An exposed patch that mixes oily and charged side chains poses a chemical problem: a binder must cover the nonpolar surface without stripping water from charges that it leaves unpaired. The site on small nuclear ribonucleoprotein G was such a patch, with phenylalanine, proline and valine lying among aspartate, lysine and arginine.

The target sequence was: MSKAHPPELKKFMDKKLSMKLNGGRHVQGILRGFDPFMNLVIDECVEMATSGQQNNIGMVVIRGSSIIMLEALQRV

The starting antibody Fv was: VH: QVQLQESGPGLVKPSQTLSLTCSFSGFSISSGLYVFGWIRQPSGKGLEWLAHIDLFDETAYNPSLKSRLTISKDTSKNQVSLKITSVTAADTAVYFCARLDLYGEEEDSWGQGTLVTVSS VL: DIQMTQSTSSLSASVGDRVTITCRASQSIGDGLNWYQQKPGKAVKLLIYWADSLQSGVPSRFSGSGSGTDYTLTISSLQQEDFATYFCQQEYTTSFTFGQGTKLEIK

A model of the two together, with the target as the first chain:
């Protein structure tokens, strides 16, 4: 889903997500928190390069305006 | 330990700008993952959300009041402020500031409120 | 704007009663519904977030339920300290709106 409302994220808490961001970036990590602006706290965040290389980023905040698409990698 | 304190002018004349400040103690507004907001309550009436601001300084405003409202943060003073331009008697209310935790599991905090009266 | 309606403006009850307070949204709000308690001279207190999640430090006699457009706050056994005004609030959009409030009074 390219745009979700913040309460819809409740079921994804502590689940591993895949996120497509602006600029063609693709990251994965565990949802730890969110706010009404769709800002996300992501733990164990990894950037997925097109080459297949995975870049570990750790714990980050993803700005809500940067999210194009988000999907759970685990059953919710 | 966490405290929010509203500060305002008490009395404002019509057509002037109302300036409100929320001062925080027990935490830094720049170090946490918080959304800050302003709410008001006219005497004997319900609550009306005015504005909020996130950790990236993105803002949202009540659409019916948007042209008159400005919310801002001052991290050096550990304060969040609200300005309301061109006030009328309809702006007489108790004004509250509030903090929303990004995780939603920790206690949200509201200030005690400050009364602002717009004299006609 | 999403309008939030609390059809009951005041409600009388006795200590020990089971009390329910209702809130209706003008459109589906996807469980983006909070409940607040307001007492004179006290800071407003969040009780329930995301429709049914109990805020830390809130007694377990408080619970929330509902989905879509219809939501309820339940107090399972009313205590003396629960006499207050209760507001629902939607956060489905960034234009947050509150219900008018329901005042819970001693019978």
């Amino acid at each position: 889903m390219s745009k979700a409302h913040p309460p819809e994220l409740k079921k994804f808490m502590d689940k591993k997500l895949s996120m497509k961001l602006n600029g063609g970036r693709h990251v994965q990590g565990i949802l730890r928190g969110f706010d009404p602006f769709m800002n996300l706290v992501i733990d164990e965040c990894v950037e997925m390069a097109t080459s297949g290389q995975q870049n570990n980023i750790g714990m980050v905040v993803i700005r809500g305006s940067s999210i194009i698409m988000l999907e759970a990698l685990q059953r919710v | 330990q966490v405290q929010l304190q509203e500060s305002g002018p008490g009395l404002v004349k019509p057509s002037q700008t109302l300036s409100l400040t929320c001062s925080f103690s027990g935490f830094s507004i720049s170090s946490g993952l918080y959304v800050f907001g302003w709410i008001r309550q006219p005497s004997g009436k319900g609550l009306e959300w005015l504005a909020h601001i996130d950790l990236f300084d993105e803002t949202a405003y009540n659409p019916s009041l948007k042209s008159r409202l400005t919310i801002s943060k001052d991290t050096s003073k550990n304060q969040v402020s609200l300005k309301i331009t061109s006030v009328t008697a309809a702006d007489t209310a108790v004004y509250f500031c509030a903090r929303l935790d990004l995780y939603g599991e920790e206690e949200d905090s509201w200030g005690q409120g400050t009364l602002v009266t717009v004299s006609s | 704007d999403i309008q939030m309606t609390q059809s009951t403006s005041s409600l009388s009850a006795s200590v020990g009663d089971r009390v329910t307070i209702t809130c209706r949204a003008s459109q589906s709000i996807g469980d983006g519904l909070n409940w607040y308690q307001q007492k004179p001279g006290k800071a407003v207190k969040l009780l329930i977030y995301w429709a049914d999640s109990l805020q830390s430090g809130v007694p377990s006699r408080f619970s929330g339920s509902g989905s879509g457009t219809d939501y309820t706050l339940t107090i399972s056994s009313l205590q003396q300290e629960d006499f207050a005004t209760y507001f629902c609030q939607q956060e489905y959009t960034t234009s947050f709106t509150f219900g008018q409030g329901t005042k819970l009074e001693i019978k």

Every structure here was modeled, and every binding effect is a prediction rather than a measurement. Residues are numbered sequentially along each chain, not by an antibody scheme.

The first candidate changed heavy-chain Glu58 to Tyr, light-chain Asp52 to Glu and light-chain Tyr92 to His, and was predicted to perform far worse than the start. The original residues had made, respectively, salt bridges to target Arg63 and Lys10 and a hydrogen bond to target His5. The variant could not be placed reliably, so its contacts offered no explanation.

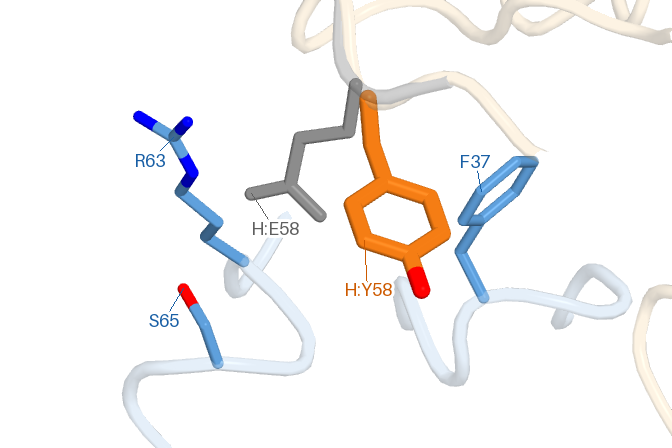
Heavy-chain Glu58 to Tyr, overlaid on the earlier pose near target Phe37, Arg63 and Ser65, with the old side chain gray, the new orange and the target blue. Throughout, dashed lines are the polar contacts of just the one model drawn; a bond that most other predictions lack is treated as absent in the text.

With heavy-chain His52 to Ile, heavy-chain Tyr103 to Ile and light-chain Gly32 to Asn, computed binding came out about equal to the start, which was retained. Ile52 still lay against target Phe37, while Ile103 only grazed target Arg32 and Val41. A new contact between light-chain Thr94 and target Pro36 may have compensated.

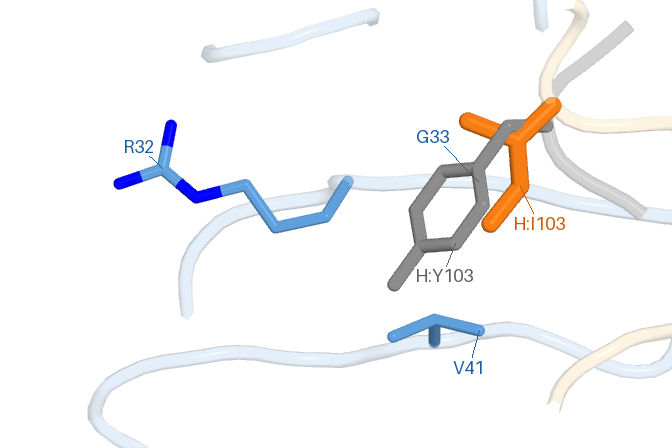
Heavy-chain Tyr103 to Ile beside target Arg32, Gly33 and Val41.

The candidate carrying heavy-chain Ala60 to Leu and Glu107 to Arg was a stronger predicted binder and became the best design so far. In CDR-H2, leucine offered target Phe37 more nonpolar surface than alanine. Neither residue at 107 held a steady contact, although the charge reversal could have acted indirectly. Light-chain Asp31 also reached target Lys10.

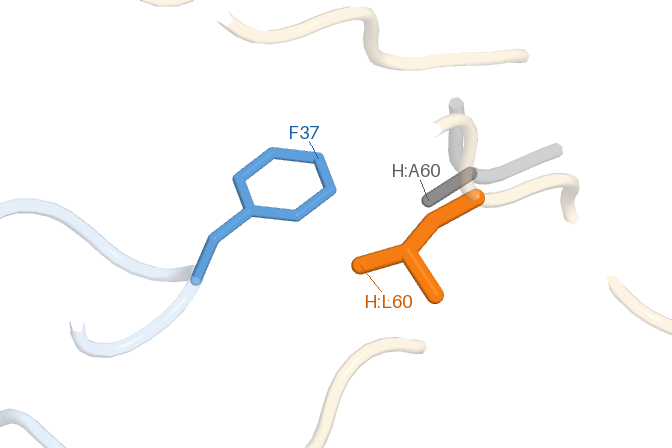
Heavy-chain Ala60 to Leu beside target Phe37.

For heavy-chain Val35 to Thr, Glu58 to Asp and Leu60 to Ser, the computed outcome was flat, and none was kept. Thr35 hydrogen-bonded to target Asp35, the shorter Asp58 preserved the salt bridge to target Arg63, and all three positions still touched target Phe37.

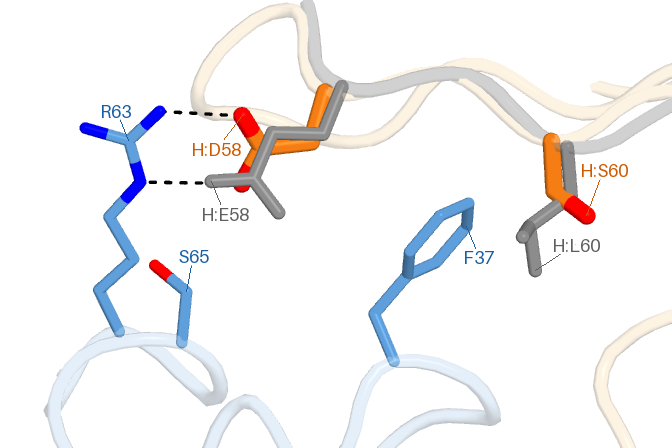
Heavy-chain Glu58 to Asp and Leu60 to Ser with target Phe37, Arg63 and Ser65.

Heavy-chain Asp54 to Asn with Tyr103 to Phe was a predicted setback. Asn54 replaced a close approach of like charges with a hydrogen bond to target Asp35, but gave up its bond to target Asn39. Heavy-chain Val35 and His52 also lost their packing, while Phe103 added target Met59. Relieving an apparent repulsion may have disturbed the surrounding fit.

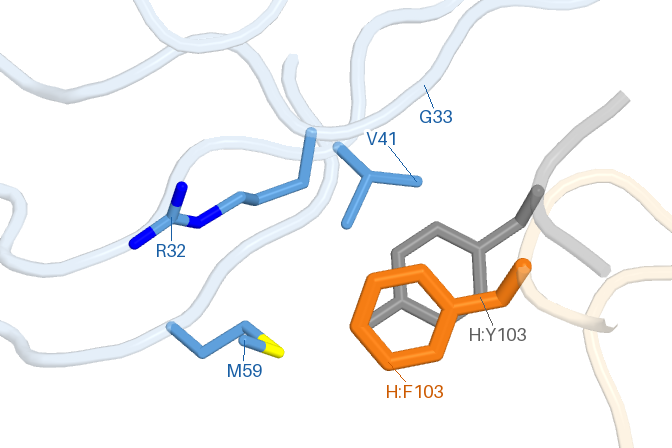
Heavy-chain Tyr103 to Phe among target Arg32, Gly33, Val41 and Met59.

Changing heavy-chain Leu33 to Val, light-chain Asp52 to Tyr and light-chain Tyr92 to Thr gave worse modeled performance than the best design so far. Val33 still met target Val41, but the salt bridge to target Lys10 vanished, as did hydrogen bonds and packing with target His5 and Glu8. Those light-chain losses were the likelier cause.

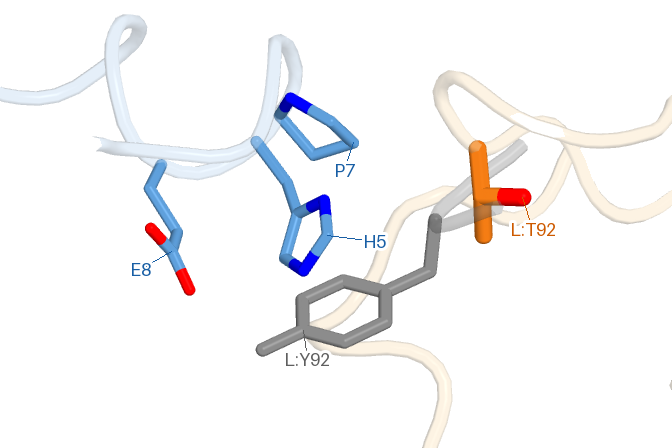
Light-chain Tyr92 to Thr near target His5, Pro7 and Glu8.

With heavy-chain Glu58 to Asp, Tyr103 to Phe and Asp108 to Tyr, predicted binding came out stronger, and all three were carried forward. Asp58 still paired with target Arg63, and Phe103 still covered target Arg32 and Val41. Tyr108 brushed target Pro36, replacing an acid with no steady partner. These small contact changes did not clearly explain the gain.

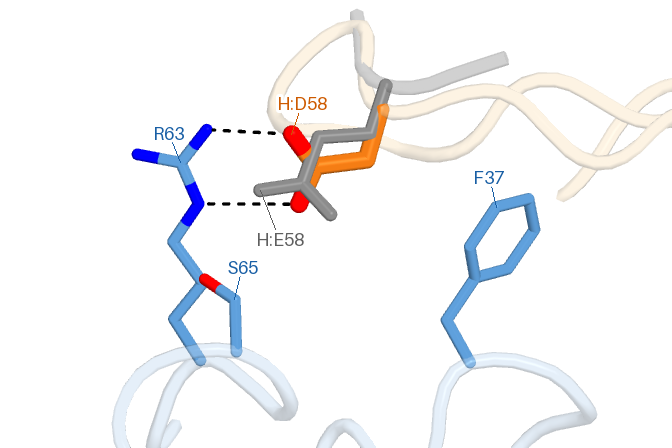
Heavy-chain Glu58 to Asp beside target Phe37, Arg63 and Ser65.

The candidate with heavy-chain Val35 to Thr and Leu60 to Ser was an equivalent predicted binder and was set aside. Threonine, similar to valine in shape, again gave target Asp35 a hydrogen bond, perhaps offsetting the contact with target Pro36 that serine lost.

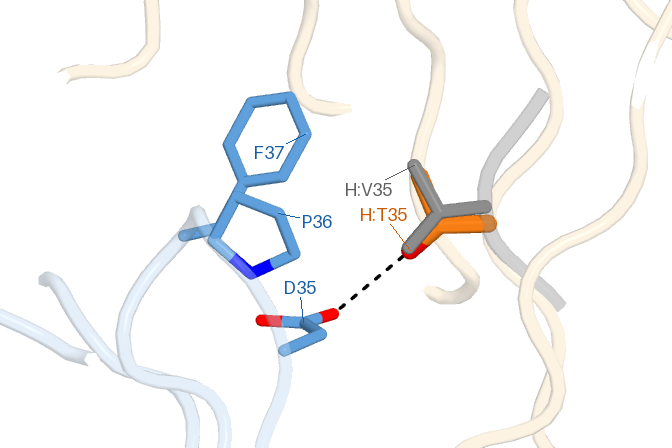
Heavy-chain Val35 to Thr near target Asp35, Pro36 and Phe37.

For heavy-chain Leu33 to Tyr and Asp58 to Leu, the computed effect on binding was negative. Tyr33 reached target Val41 as well as Val61, and Leu58 stayed against target Phe37, but the salt bridge to target Arg63 was gone. Extra packing apparently did not repay the lost charge pair.

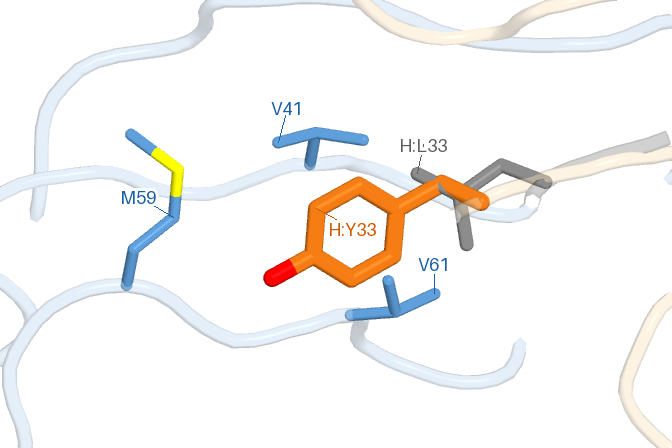
Heavy-chain Leu33 to Tyr with target Val41, Met59 and Val61.

Heavy-chain Leu55 to Ser with Leu60 to Trp amounted to a modeled setback. Ser55 gave up faint contacts with target Asn39 and Val61. Trp60, despite its bulk, kept target Phe37 but lost Pro36, so a larger side chain did not mean broader contact.

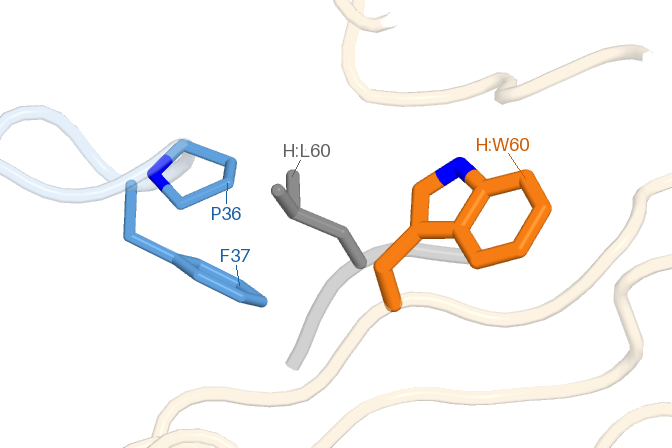
Heavy-chain Leu60 to Trp beside target Pro36 and Phe37.

The candidate combining heavy-chain Val35 to Ala, Leu60 to Ala and Leu102 to Tyr was predicted to perform worse. Tyr102 gained a hydrogen bond to target Asp35, but Ala35 no longer reached target Asp35 or Phe37, and Ala60 lost target Pro36. Thinner packing around this loop plausibly outweighed the new bond.

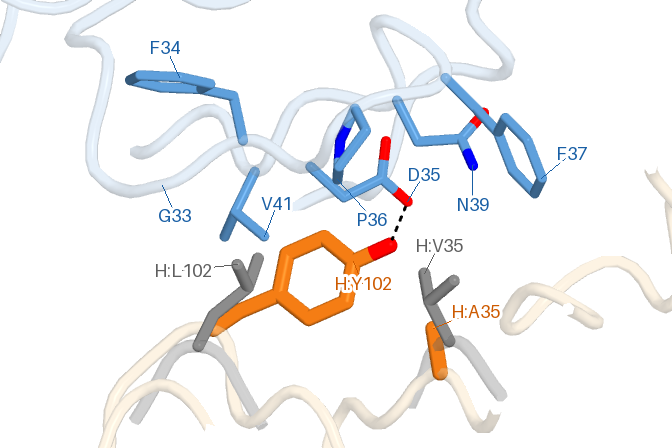
Heavy-chain Leu102 to Tyr and Val35 to Ala around target Phe34, Asp35, Phe37 and Val41.

With heavy-chain Val35 to Thr and Leu102 to Ile, computed binding was about equal, leaving the best design so far unchanged. Ile102 kept target Phe34 and Asp35 and added Val41, while Thr35 still met target Phe37. Both substitutions conserved size, which probably preserved the fit.

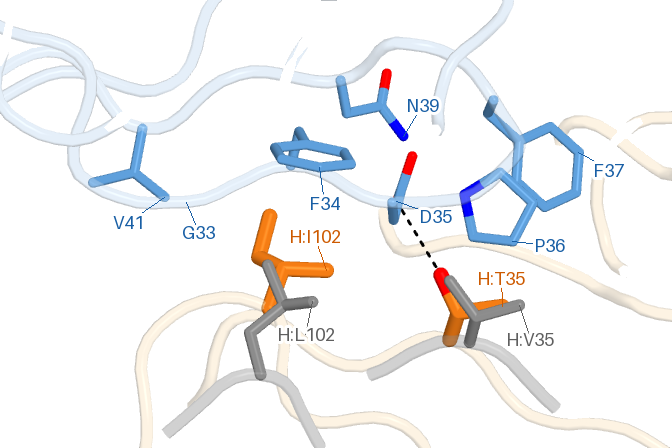
Heavy-chain Leu102 to Ile and Val35 to Thr around target Phe34, Asp35, Phe37 and Val41.

Heavy-chain Leu33 to Pro with Phe103 to Tyr gave a stronger predicted binder, which became the best design so far. In CDR-H1, position 33 shifted from target Val61 to Val41. In CDR-H3, Tyr103 added target Met59, and Leu102 gained target Asn39 and Val41. Proline's restricted backbone may have settled the loops against the target's strands, though neither substitution was tested alone.

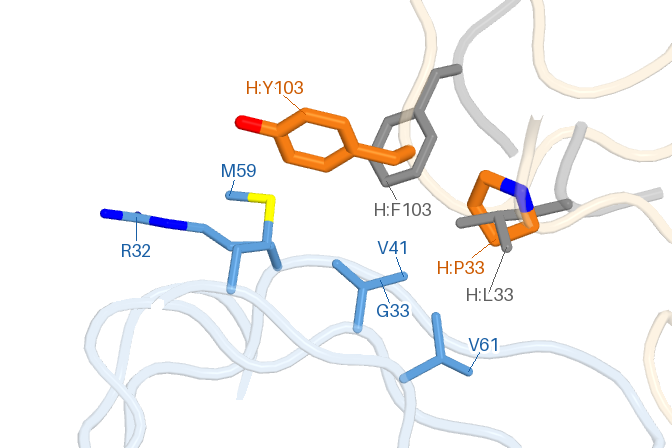
Heavy-chain Phe103 to Tyr and Leu33 to Pro with target Arg32, Val41, Met59 and Val61.

For heavy-chain Asp58 to Thr and Leu100 to Arg, the computed outcome was unfavorable. The salt bridge to target Arg63 became a hydrogen bond. Arg100 left target Pro36 and bonded to the backbone of target Phe34, which heavy-chain Arg107 released. New backbone hydrogen bonds from CDR-H3 seemingly could not cover these losses.

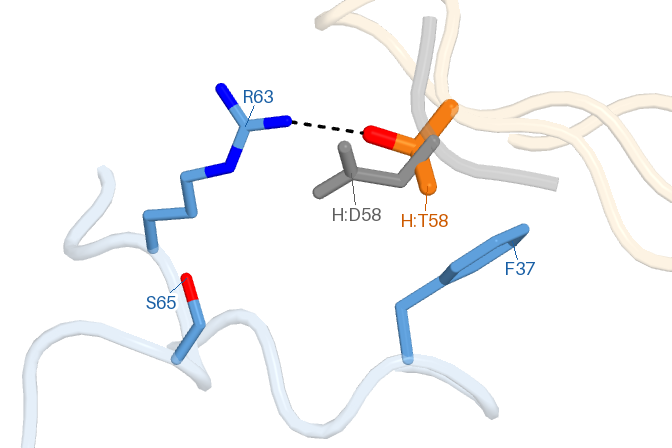
Heavy-chain Asp58 to Thr near target Phe37, Arg63 and Ser65.

Heavy-chain Val35 to Trp with Leu100 to Ser was predicted to be neutral and was not adopted. Ser100 let go of target Pro36, but Trp35 picked it up while retaining target Asp35 and Phe37. One side chain's growth may have balanced the other's shrinkage.

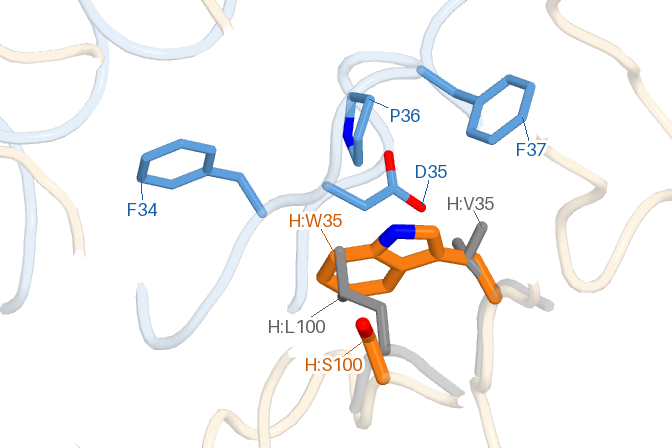
Heavy-chain Val35 to Trp and Leu100 to Ser beside target Phe34, Asp35, Pro36 and Phe37.

The candidate with heavy-chain Leu55 to Phe and light-chain Glu91 to Tyr performed worse in the prediction. Phe55 met target Val61 as leucine had, and Tyr91 firmed up a marginal contact with target Pro7. The contacts did not account for the decline.

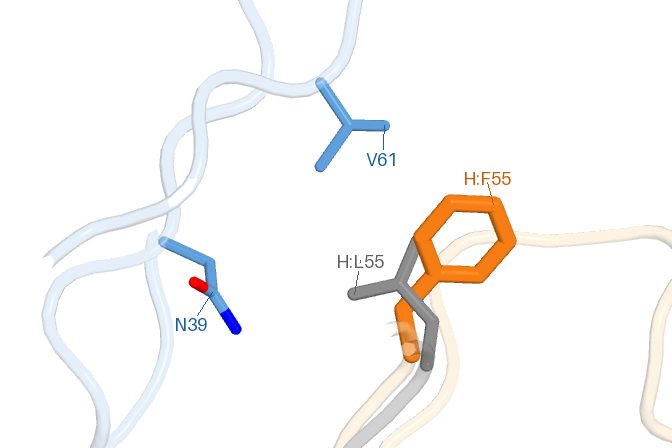
Heavy-chain Leu55 to Phe near target Asn39 and Val61.

With heavy-chain Pro33 to Ile, heavy-chain Leu102 to Ser and light-chain Trp50 to Asp, modeled binding came out weaker. Ile33 traded target Val41 for Val61, and Ser102 retained little of leucine's broad contact. Asp50 formed a salt bridge with target Lys10 but lost tryptophan's backbone hydrogen bond there and its cover of target Met13 and Phe34. The lost packing probably dominated.

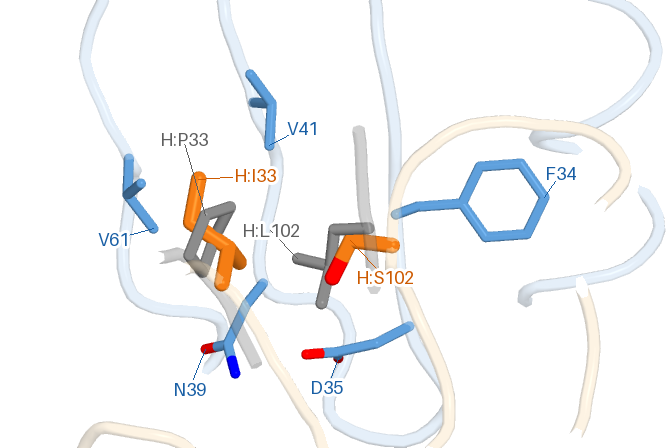
Heavy-chain Leu102 to Ser and Pro33 to Ile among target Phe34, Asp35, Asn39, Val41 and Val61.

The best design overall carried heavy-chain Leu33 to Pro, Glu58 to Asp, Ala60 to Leu, Glu107 to Arg and Asp108 to Tyr, with position 103 back at tyrosine. Its predicted binding ranked far above that of the start.

Its sequence was: VH: QVQLQESGPGLVKPSQTLSLTCSFSGFSISSGPYVFGWIRQPSGKGLEWLAHIDLFDDTLYNPSLKSRLTISKDTSKNQVSLKITSVTAADTAVYFCARLDLYGEERYSWGQGTLVTVSS VL: DIQMTQSTSSLSASVGDRVTITCRASQSIGDGLNWYQQKPGKAVKLLIYWADSLQSGVPSRFSGSGSGTDYTLTISSLQQEDFATYFCQQEYTTSFTFGQGTKLEIK

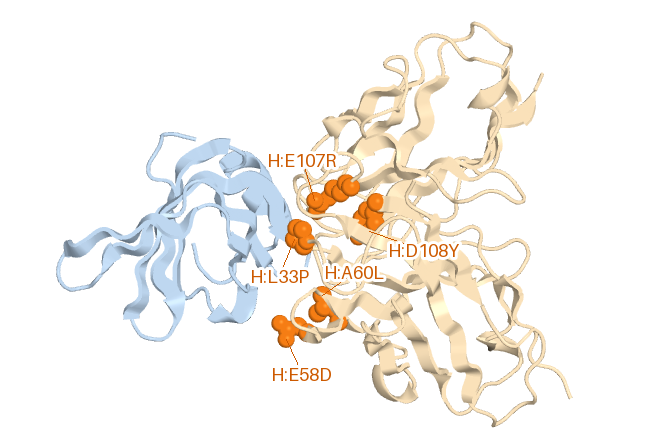
The final complex, with the target pale blue, the binder pale orange and side chains that differ from the start as orange spheres.

Because substitutions always came in groups, preferences at single positions remained inferences. The predictions favored a largely nonpolar cradle for target Pro36 and Phe37, including heavy-chain Val35, Leu60 and Leu100 and light-chain Phe96, although heavy-chain Thr35 and Ser60 were tolerated. Across the target's strands, they favored heavy-chain Pro33 together with Tyr103, and leucine or isoleucine at 102, with the unvaried Phe56 alongside.

Around that core, the favored designs had an acid at heavy-chain 58 for target Arg63, heavy-chain Asp54 for target Asn39 and light-chain Asp52 for target Lys10. Light-chain Trp50 and Tyr92 supplied aromatic rings able both to pack and to hydrogen-bond near the target's short helix. The predictions argued against giving up either salt bridge, trimming heavy-chain 35 and 60 to alanine together, or exchanging broad packing for an isolated polar contact.